The target is the ribonuclease VapC from Planctomycetota.

Target sequence: MNRLVIDASVLVKLFIEEVGSRSAALTVRKADALFAPDLLWPETGNILWKYCRRGELEAHEADAVLDEMLRMPIEIVEGQRLIRAAVKIATATDRTAYDCLYVAAAIEVDATLVTADERLCHALEGSPFAERVRPIGKK

Starting nanobody, numbered sequentially along the chain: EVQLVESGGGLVQAGGSLGLSCSASGLTVRDYTMGWYRQAPGKQREFVARILYFGTTEYADTVKGRFTISRDNAKNTVYLQMNSLKPEDTAVYYCSSGVDGEVDYWGQGTLVTVSS

The predicted pose of the binder on its target:
């Protein structure tokens, strides 16, 4: 079973063409199940807002993209279930609680986090959490 | 070898409709950004429409509401339905494929002529 946690960086690449969009699409298409912490949505919203602020996306286009994203079969994991583990991981690895909510979700649902954030992946190398995270385009 | 082969071009009266097809080989259309561009005589090639990996579509302002891009993954084919055609839509229409915002391959083109 190919069980993935995705973050906002990956979700946005599925619906707005950026560097890495093909890799993200191929990775997600092969997944048997998709998960994310509830943090996914405010983070996605902020990215879309930045696109609009830069003039790269009109408001109605952002709304249409959100419609597509909300139809994705993503099982949301409640932050209350994750937050204690996320803080422990963050303290152990010196990564933000935001990043570590995604790692905690991967552990909670026995999945792998795929992310466009290579710095997070590198930061977790050598830790007990290294197997729970990989960059898009890797196996 | 990647090949994109357009068909369906021809002569049509203003206000009419025409459907274009692009048959692909050497790539799987589902896995690429597929699109249509057009080039009128003496003009630069311009973007018309594209369809992304999960079916999101984008259109040039000049064709919005009149043209529809679609994809049949089983037939490995991309379509452009053109309605309410105008003489300014007269051009050679090219199928395209690309990755991450870049066009990598072009078809040979099919001529669409819209008469007054």
């Amino acid at each position: 079973m190919n069980r993935l946690v995705i973050d906002a960086s990956v979700l946005v690449k599925l619906f707005i063409e950026e560097v890495g969009s093909r890799s993200a699409a191929l990775t997600v298409r092969k997944a048997d199940a998709l998960f994310a912490p509830d943090l996914l949505w405010p983070e996605t919203g902020n990215i879309l807002w930045k696109y609009c602020r830069r003039g790269e996306l009109e408001a109605h286009e952002a709304d249409a993209v959100l419609d597509e994203m909300l139809r994705m079969p993503i099982e949301i994991v409640e932050g209350q279930r994750l937050i204690r583990a996320a803080v422990k991981i963050a303290t152990a690895t010196d990564r933000t609680a935001y990043d570590c909510l995604y790692v905690a979700a991967a552990i909670e649902v026995d999945a792998t986090l795929v992310t466009a954030d290579e710095r997070l992946c590198h930061a977790l190398e050598g830790s007990p959490f290294a197997e729970r995270v990989r960059p898009i385009g890797k196996k | 070898e990647v090949q994109l082969v357009e068909s369906g071009g021809g002569l049509v009266q203003a206000g009419g409709s025409l459907g274009l097809s692009c048959s692909a080989s050497g790539l799987t259309v589902r896995d690429y950004t597929m699109g249509w561009y057009r080039q009128a005589p003496g003009k630069q090639r311009e973007f018309v429409a594209r369809i992304l990996y999960f079916g999101t579509t984008e259109y040039a302002d000049t064709v919005k509401g009149r043209f529809t891009i679609s994809r049949d993954n089983a037939k490995n084919t991309v379509y452009l339905q053109m309605n309410s055609l105008k003489p300014e839509d007269t051009a050679v229409y090219y199928c395209s494929s690309g990755v991450d915002g870049e066009v990598d391959y072009w078809g040979q083109g099919t001529l669409v002529t819209v008469s007054s």

The structures and outcomes here are all predictions, with no measured affinities behind them.

## Mutant 1: positions 56 and 100

Changing the binder's threonine 56 to tryptophan and aspartate 100 to glutamate is computed to be strongly unfavorable. In the starting design, our first incumbent, Asp100 of CDR3 hydrogen bonds to the backbone of the target's Gly20, Ser21 and Arg22, where a loop becomes a helix. Glutamate's extra carbon may overshoot that site. Thr56 in CDR2 only grazes the target's Phe15 and Glu68, and tryptophan could crowd them. The mutant cannot be placed reliably, so either may be responsible.

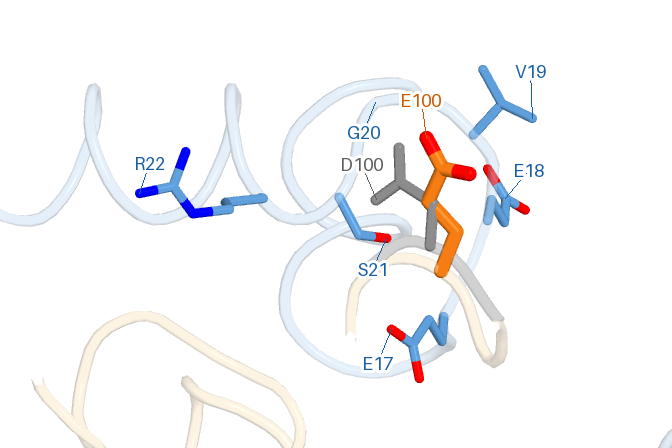
Aspartate 100 to glutamate, overlaid on the earlier pose beside target residues Glu17 to Arg22, with the old side chain gray, the new one orange and the target blue. Here and below, any dashes link polar atoms that lie close in one sampled model; only those that persist from model to model count as bonds in the text.

## Mutant 2: positions 53 and 54

Tyrosine 53 to arginine with phenylalanine 54 to arginine, both in CDR2, is computed to be very unfavorable. Tyr53 hydrogen bonds to the target's Glu17 and lies along Ser21, Arg22 and Ala25, while Phe54 covers Ala25, Val28 and Met72. No dependable pose emerges, plausibly because positive charges suit neither this hydrophobic patch nor the target arginines flanking it.

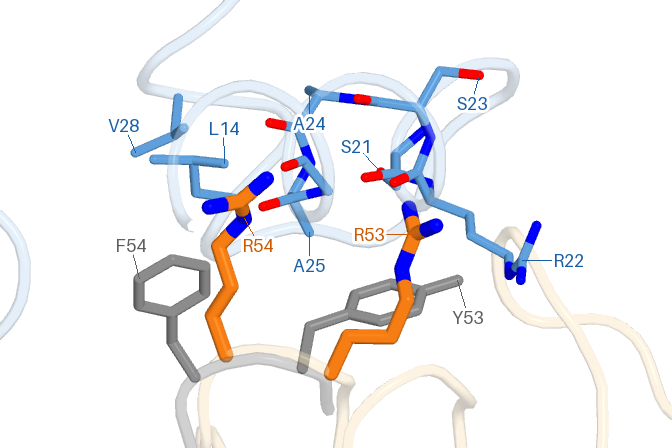
Tyrosine 53 and phenylalanine 54 to arginine, overlaid on the earlier pose near the target's Leu14, Arg22, Ala25 and Val28.

## Mutant 3: positions 30 and 54

With arginine 30 changed to asparagine and phenylalanine 54 to tyrosine, the computed effect is neutral, and the incumbent stays. Asn30 in CDR1 keeps the backbone hydrogen bond to the target's Arg29, shedding both the like-charge pairing and the side-chain packing. Tyr54 trades the target's Val28 for Leu14 and Phe15, and the binder's Leu52 reaches Ile16. Gains and losses may simply balance.

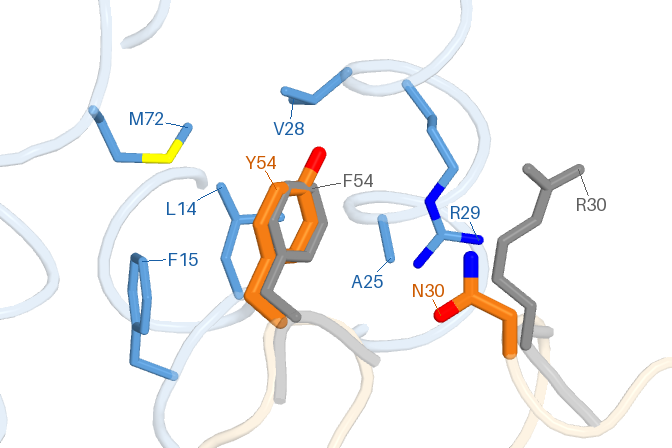
Phenylalanine 54 to tyrosine and arginine 30 to asparagine, with the target's Leu14, Phe15, Ala25, Val28, Arg29 and Met72.

## Mutant 4: positions 33 and 53

Threonine 33 to lysine plus tyrosine 53 to glutamine is computed to be highly unfavorable. Both original residues hydrogen bond to the target's Glu17. Lysine might seem a natural partner for that carboxylate, but it may be too long for threonine's place, and glutamine gives up the ring lying against the target's helix. The pose is too uncertain to tell.

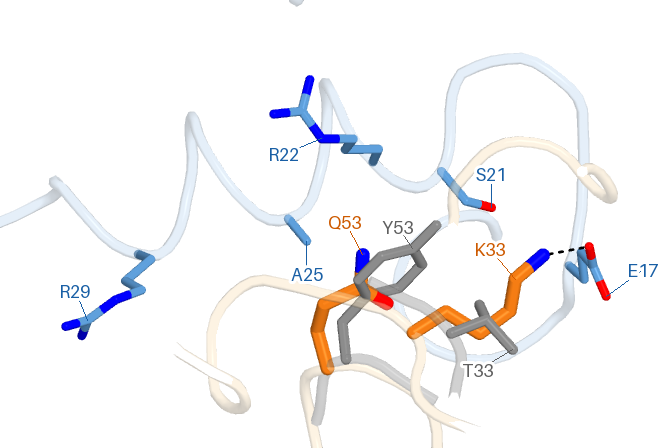
Tyrosine 53 to glutamine and threonine 33 to lysine, with the target's Glu17, Ser21, Arg22, Ala25 and Arg29.

## Mutant 5: positions 31 and 32

In CDR1, aspartate 31 to serine and tyrosine 32 to threonine are together computed to be strongly unfavorable. Asp31 forms a salt bridge with the target's Arg29 and touches Leu26, while Tyr32 rests against Arg22 and hydrogen bonds to it. No credible complex is found, perhaps because small neutral side chains hold these arginines poorly.

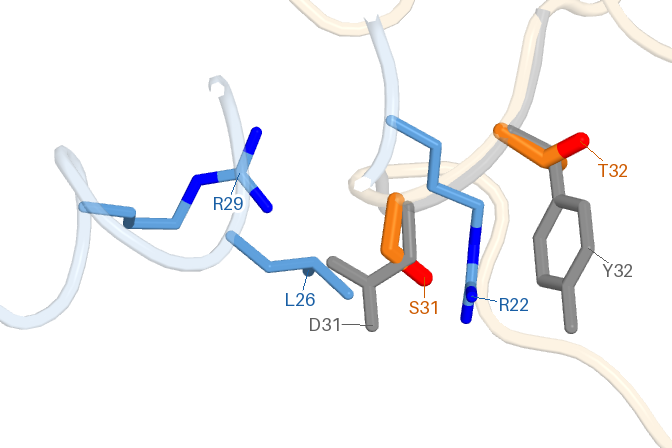
Aspartate 31 to serine and tyrosine 32 to threonine, overlaid on the earlier pose by the target's Arg22, Leu26 and Arg29.

## Mutant 6: positions 54 and 104

Phenylalanine 54 to leucine with aspartate 104 to leucine is computed to be favorable, and this becomes the incumbent. Leu54 keeps the target's Ala25 and exchanges Val28 and Met72 for Leu14. The binder's Leu52 now meets the target's Phe15, although Tyr32 lets go of Arg22. The smaller side chain may let CDR2 settle better. Position 104 makes no lasting target contact either way, but an indirect contribution remains possible.

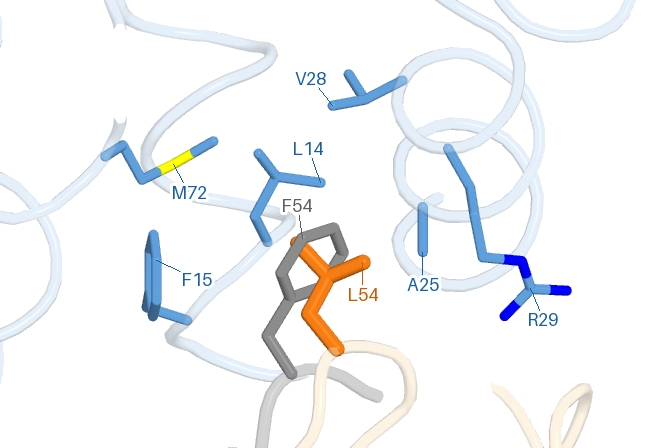
Phenylalanine 54 to leucine among the target's Leu14, Phe15, Ala25, Val28, Arg29 and Met72.

## Mutant 7: positions 30 and 58

The computed result is favorable for arginine 30 to glutamate with glutamate 58 to glutamine, and both carry forward. Glu30 turns a like-charge encounter with the target's Arg29 into a salt bridge. In CDR2, Glu58 only brushed the target's Phe15, whereas Gln58, whose amide can donate a hydrogen bond, engages its backbone. The binder's Leu54 also gains Arg29, while Asp31 loses Leu26. Either change could account for the improvement.

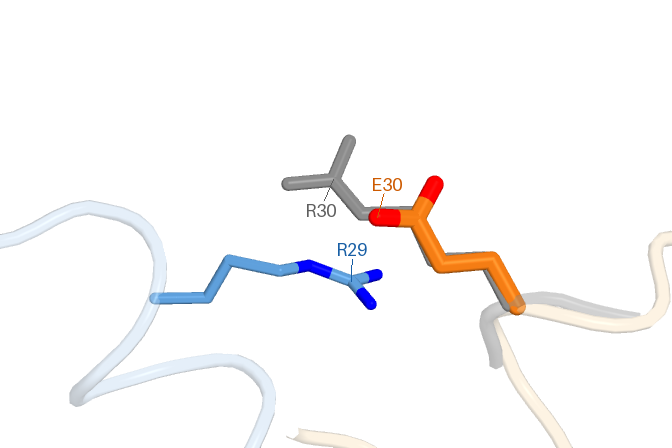
Arginine 30 to glutamate beside the target's Arg29.

## Mutant 8: positions 57 and 103

Threonine 57 to lysine in CDR2 and valine 103 to isoleucine in CDR3 are computed to be favorable as a pair, giving a new incumbent. Neither position holds a steady contact with the target before or after, so the contacts do not explain the gain.

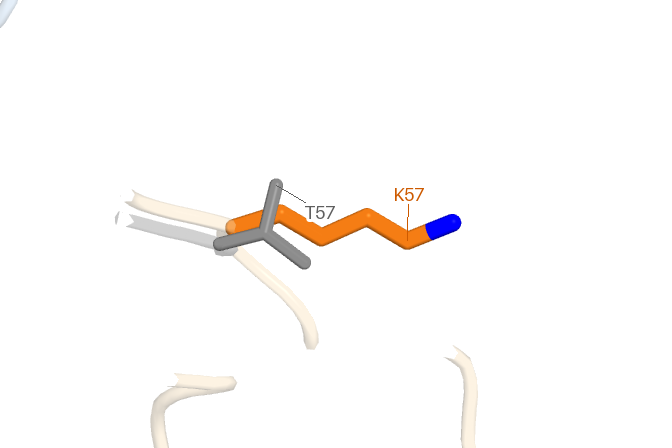
Threonine 57 to lysine, with no target residue close enough to draw.

## Mutant 9: positions 29 and 98

Valine 29 to isoleucine with glycine 98 to alanine makes essentially no computed difference, and neither is kept. Each adds one carbon, in CDR1 and CDR3 respectively, at a position that does not engage the target. The loops apparently accommodate this.

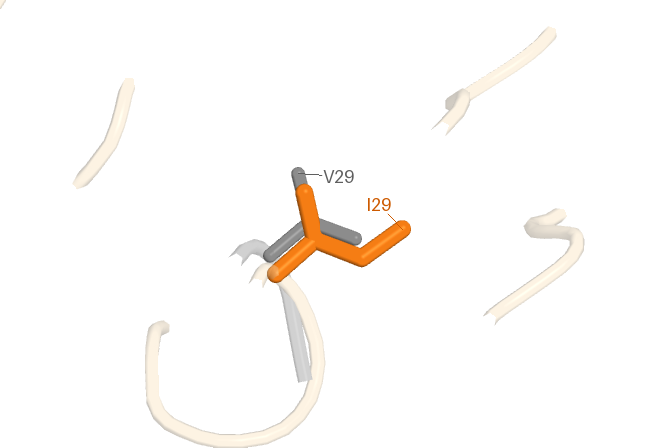
Valine 29 to isoleucine, with no target residue within drawing range.

## Mutant 10: positions 30 and 54

Reverting glutamate 30 to arginine and leucine 54 to phenylalanine is computed to be very unfavorable. Arg30 again faces the like charge of the target's Arg29, and Phe54 regains Met72 at the expense of Leu14 and Arg29. The binder's Asp31 recovers Leu26 and Tyr53 its backbone bond to Arg29, but Thr56 and Gln58 both lose the target's Phe15. The larger ring may push CDR2 off that edge of the site.

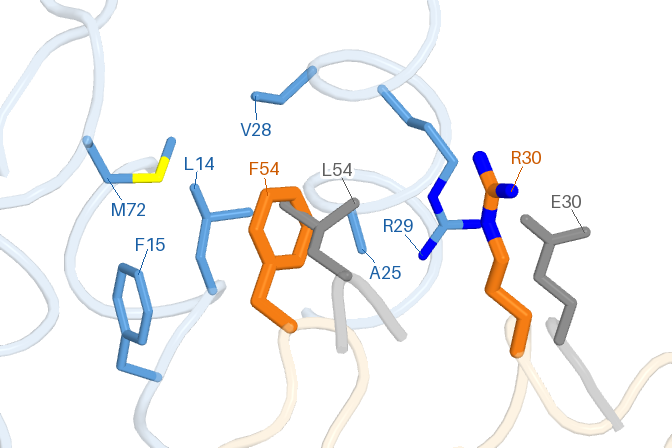
Leucine 54 to phenylalanine and glutamate 30 to arginine, with the target's Leu14, Phe15, Ala25, Val28, Arg29 and Met72.

## Mutant 11: positions 31 and 100

Aspartate 31 to threonine alongside aspartate 100 to arginine is computed to be strongly unfavorable. Threonine cannot keep the salt bridge to the target's Arg29. Arginine removes a like-charge pairing with the target's Glu17, but cannot accept hydrogen bonds from the Gly20 to Arg22 backbone as aspartate can. Either loss could explain why no trustworthy pose remains.

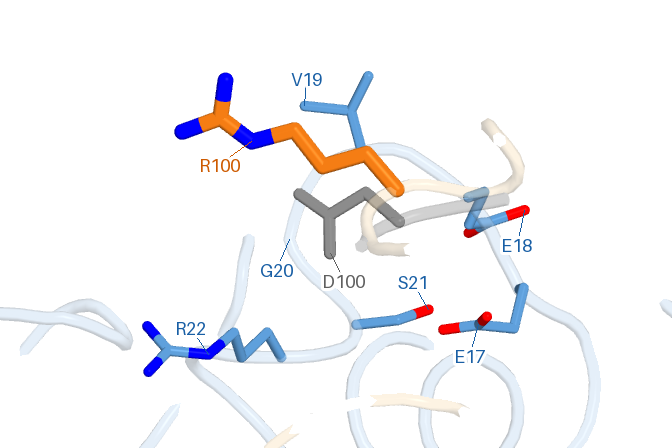
Aspartate 100 to arginine, overlaid on the earlier pose next to target residues Glu17 to Arg22.

## Mutant 12: positions 54 and 101

For leucine 54 to isoleucine with glycine 101 to proline, the computed outcome is highly unfavorable. Leu54 nestles among the target's Leu14, Ala25, Val28 and Arg29, where isoleucine's earlier branch may fit poorly. Gly101 only skims the target's Glu17, but proline restricts the backbone right beside the binder's Asp100. With the pose unresolved, both explanations stay open.

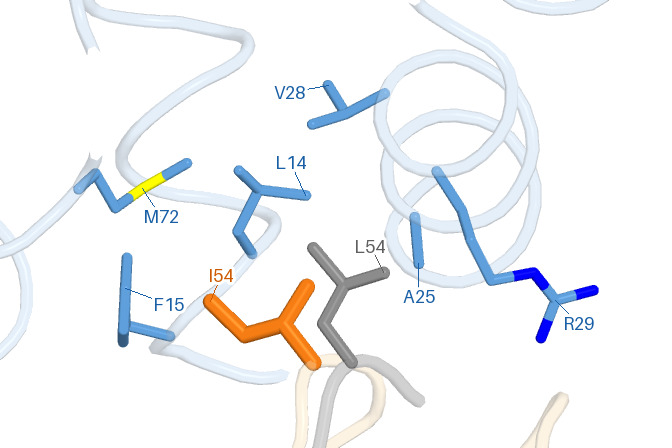
Leucine 54 to isoleucine, with the target's Leu14, Phe15, Ala25, Val28, Arg29 and Met72.

## Mutant 13: positions 33 and 53

Threonine 33 to asparagine and tyrosine 53 to isoleucine are computed to be neutral together, leaving the incumbent in place. Asn33 retains the hydrogen bond to the target's Glu17. Ile53 loses Glu17 and Ser21 but lies against Arg22, Ala25 and Leu26. Meanwhile the binder's Arg50 forms a salt bridge with Glu17 and Tyr32 returns to Arg22. With such compensation, nonpolar bulk at 53 seems sufficient.

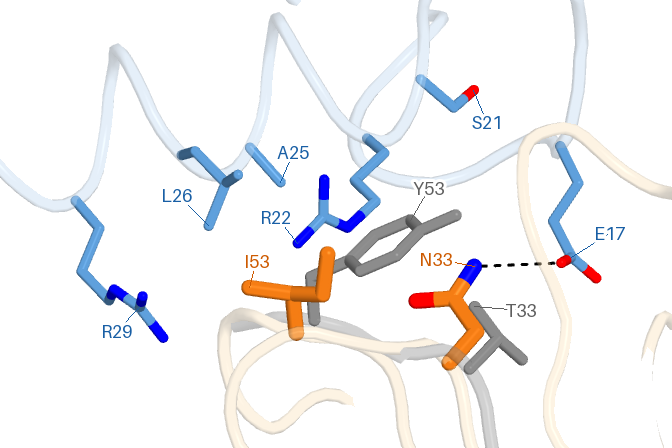
Tyrosine 53 to isoleucine and threonine 33 to asparagine, with the target's Glu17, Ser21, Arg22, Ala25, Leu26 and Arg29.

## Mutant 14: positions 30 and 102

Glutamate 30 to arginine, this time with glutamate 102 to aspartate, has no appreciable computed effect and is not adopted. The salt bridge to the target's Arg29 gives way to like charges, while the backbone bond persists. Position 102 in CDR3 stays out of contact. This suggests that Phe54 did most of the damage in mutant 10, and that Gln58 mattered more than Glu30 in mutant 7.

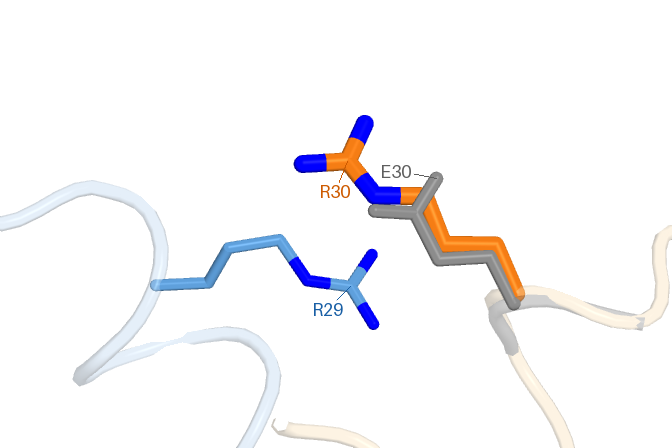
Glutamate 30 to arginine next to the target's Arg29.

## Mutant 15: positions 30 and 33

Changing glutamate 30 to glycine and threonine 33 to valine is computed to be neutral, so the incumbent holds. Even without a side chain, Gly30 keeps the backbone bond to the target's Arg29. Val33 still touches the target's Glu17, though it cannot hydrogen bond to it. Compact size may matter more at 33 than the hydroxyl.

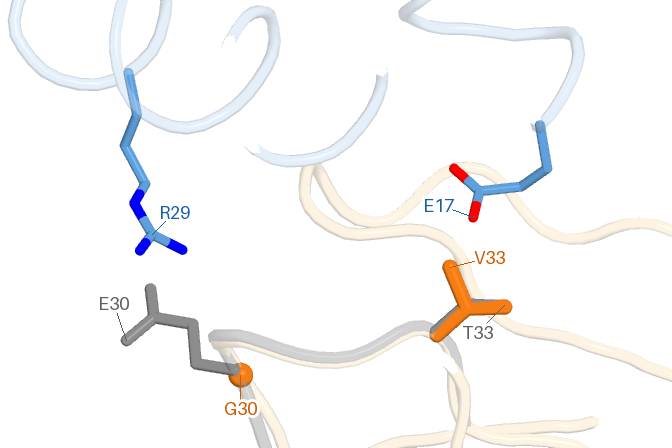
Glutamate 30 to glycine and threonine 33 to valine, with the target's Glu17 and Arg29.

## Mutant 16: positions 33 and 54

Threonine 33 to tyrosine combined with leucine 54 to glutamine is computed to be very unfavorable. Tyrosine probably crowds the target's Glu17, which threonine contacts closely, and glutamine would bring a polar amide to the greasy surface of Leu14, Ala25 and Val28. Both are inferences, as the mutant finds no convincing position on the target.

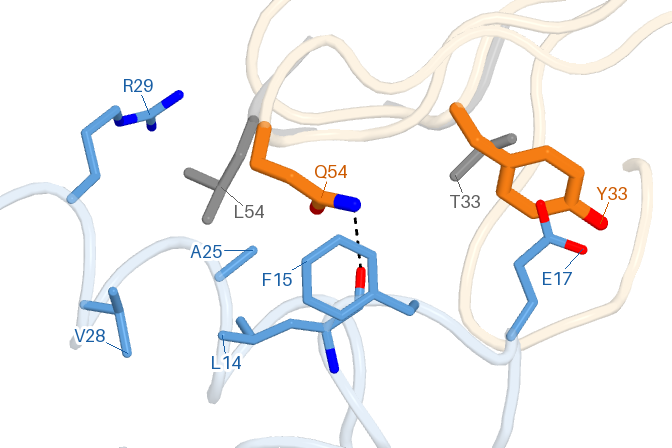
Leucine 54 to glutamine and threonine 33 to tyrosine, with the target's Leu14, Phe15, Glu17, Ala25, Val28 and Arg29.

## Mutant 17: positions 30 and 52

Glutamate 30 to leucine with leucine 52 to isoleucine is computed to be strongly unfavorable. Leu30 loses the salt bridge but otherwise holds the target's Arg29. Ile52 keeps the target's Phe15 and loses Glu17, while the binder's Leu54 slips off Ala25 and Arg29 and Gln58 loses its bond to Phe15. Since position 30 tolerates arginine and glycine, distortion of CDR2 by the β-branched isoleucine is the likelier cause.

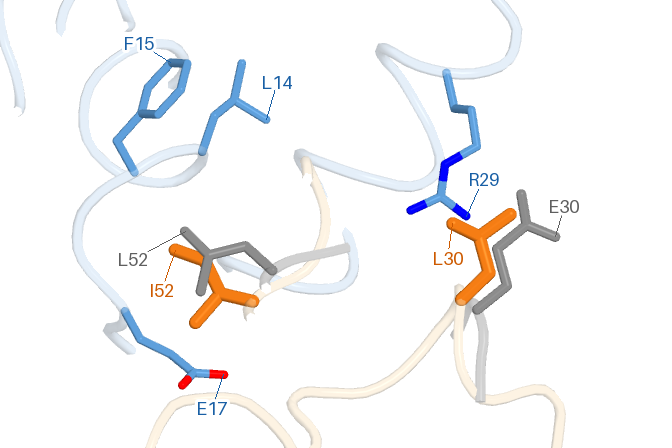
Leucine 52 to isoleucine and glutamate 30 to leucine, with the target's Leu14, Phe15, Glu17 and Arg29.

## What the target wants

The best design is mutant 8, carrying Glu30, Leu54, Lys57, Gln58, Ile103 and Leu104. It is computed to be far more favorable than the start, with a confidently modelled interface.

Final sequence: EVQLVESGGGLVQAGGSLGLSCSASGLTVEDYTMGWYRQAPGKQREFVARILYLGTKQYADTVKGRFTISRDNAKNTVYLQMNSLKPEDTAVYYCSSGVDGEILYWGQGTLVTVSS

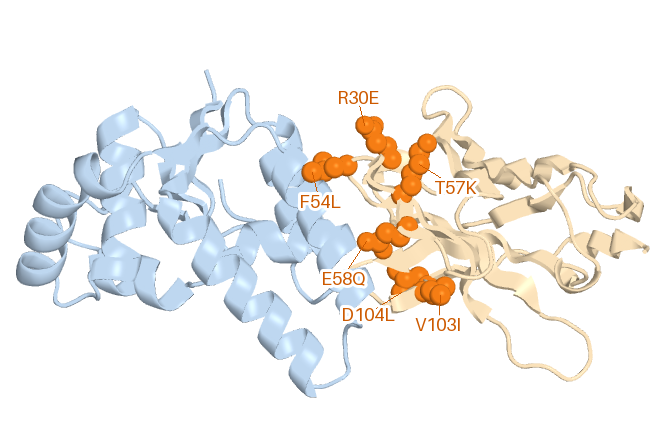
The final complex, with the target pale blue, the binder pale orange and side chains that differ from the start as orange spheres.

The predictions favor a closely fitted CDR2: leucine at 52 against the target's Phe15 and Glu17, tyrosine or isoleucine at 53 along the helix, leucine at 54 on the Leu14, Ala25 and Val28 patch, and glutamine at 58 bonding to the Phe15 backbone. At the edge, the binder's Thr56 meets the target's Phe15 and Glu68, and framework Asp61 hydrogen bonds to His60.

They also favor keeping the binder's Asp100 against the target's Gly20 to Arg22 backbone, Asp31 paired with Arg29, and a compact residue at 33 beside Glu17. Position 30 is permissive, apparently because its backbone does the work.

Since every change came in a pair, the cautions are inferences. The predictions argue against bulky residues at 33, arginine or glutamine at 53 and 54, β-branching at 52 and 54, proline at 101, and replacing the aspartates at 31 and 100.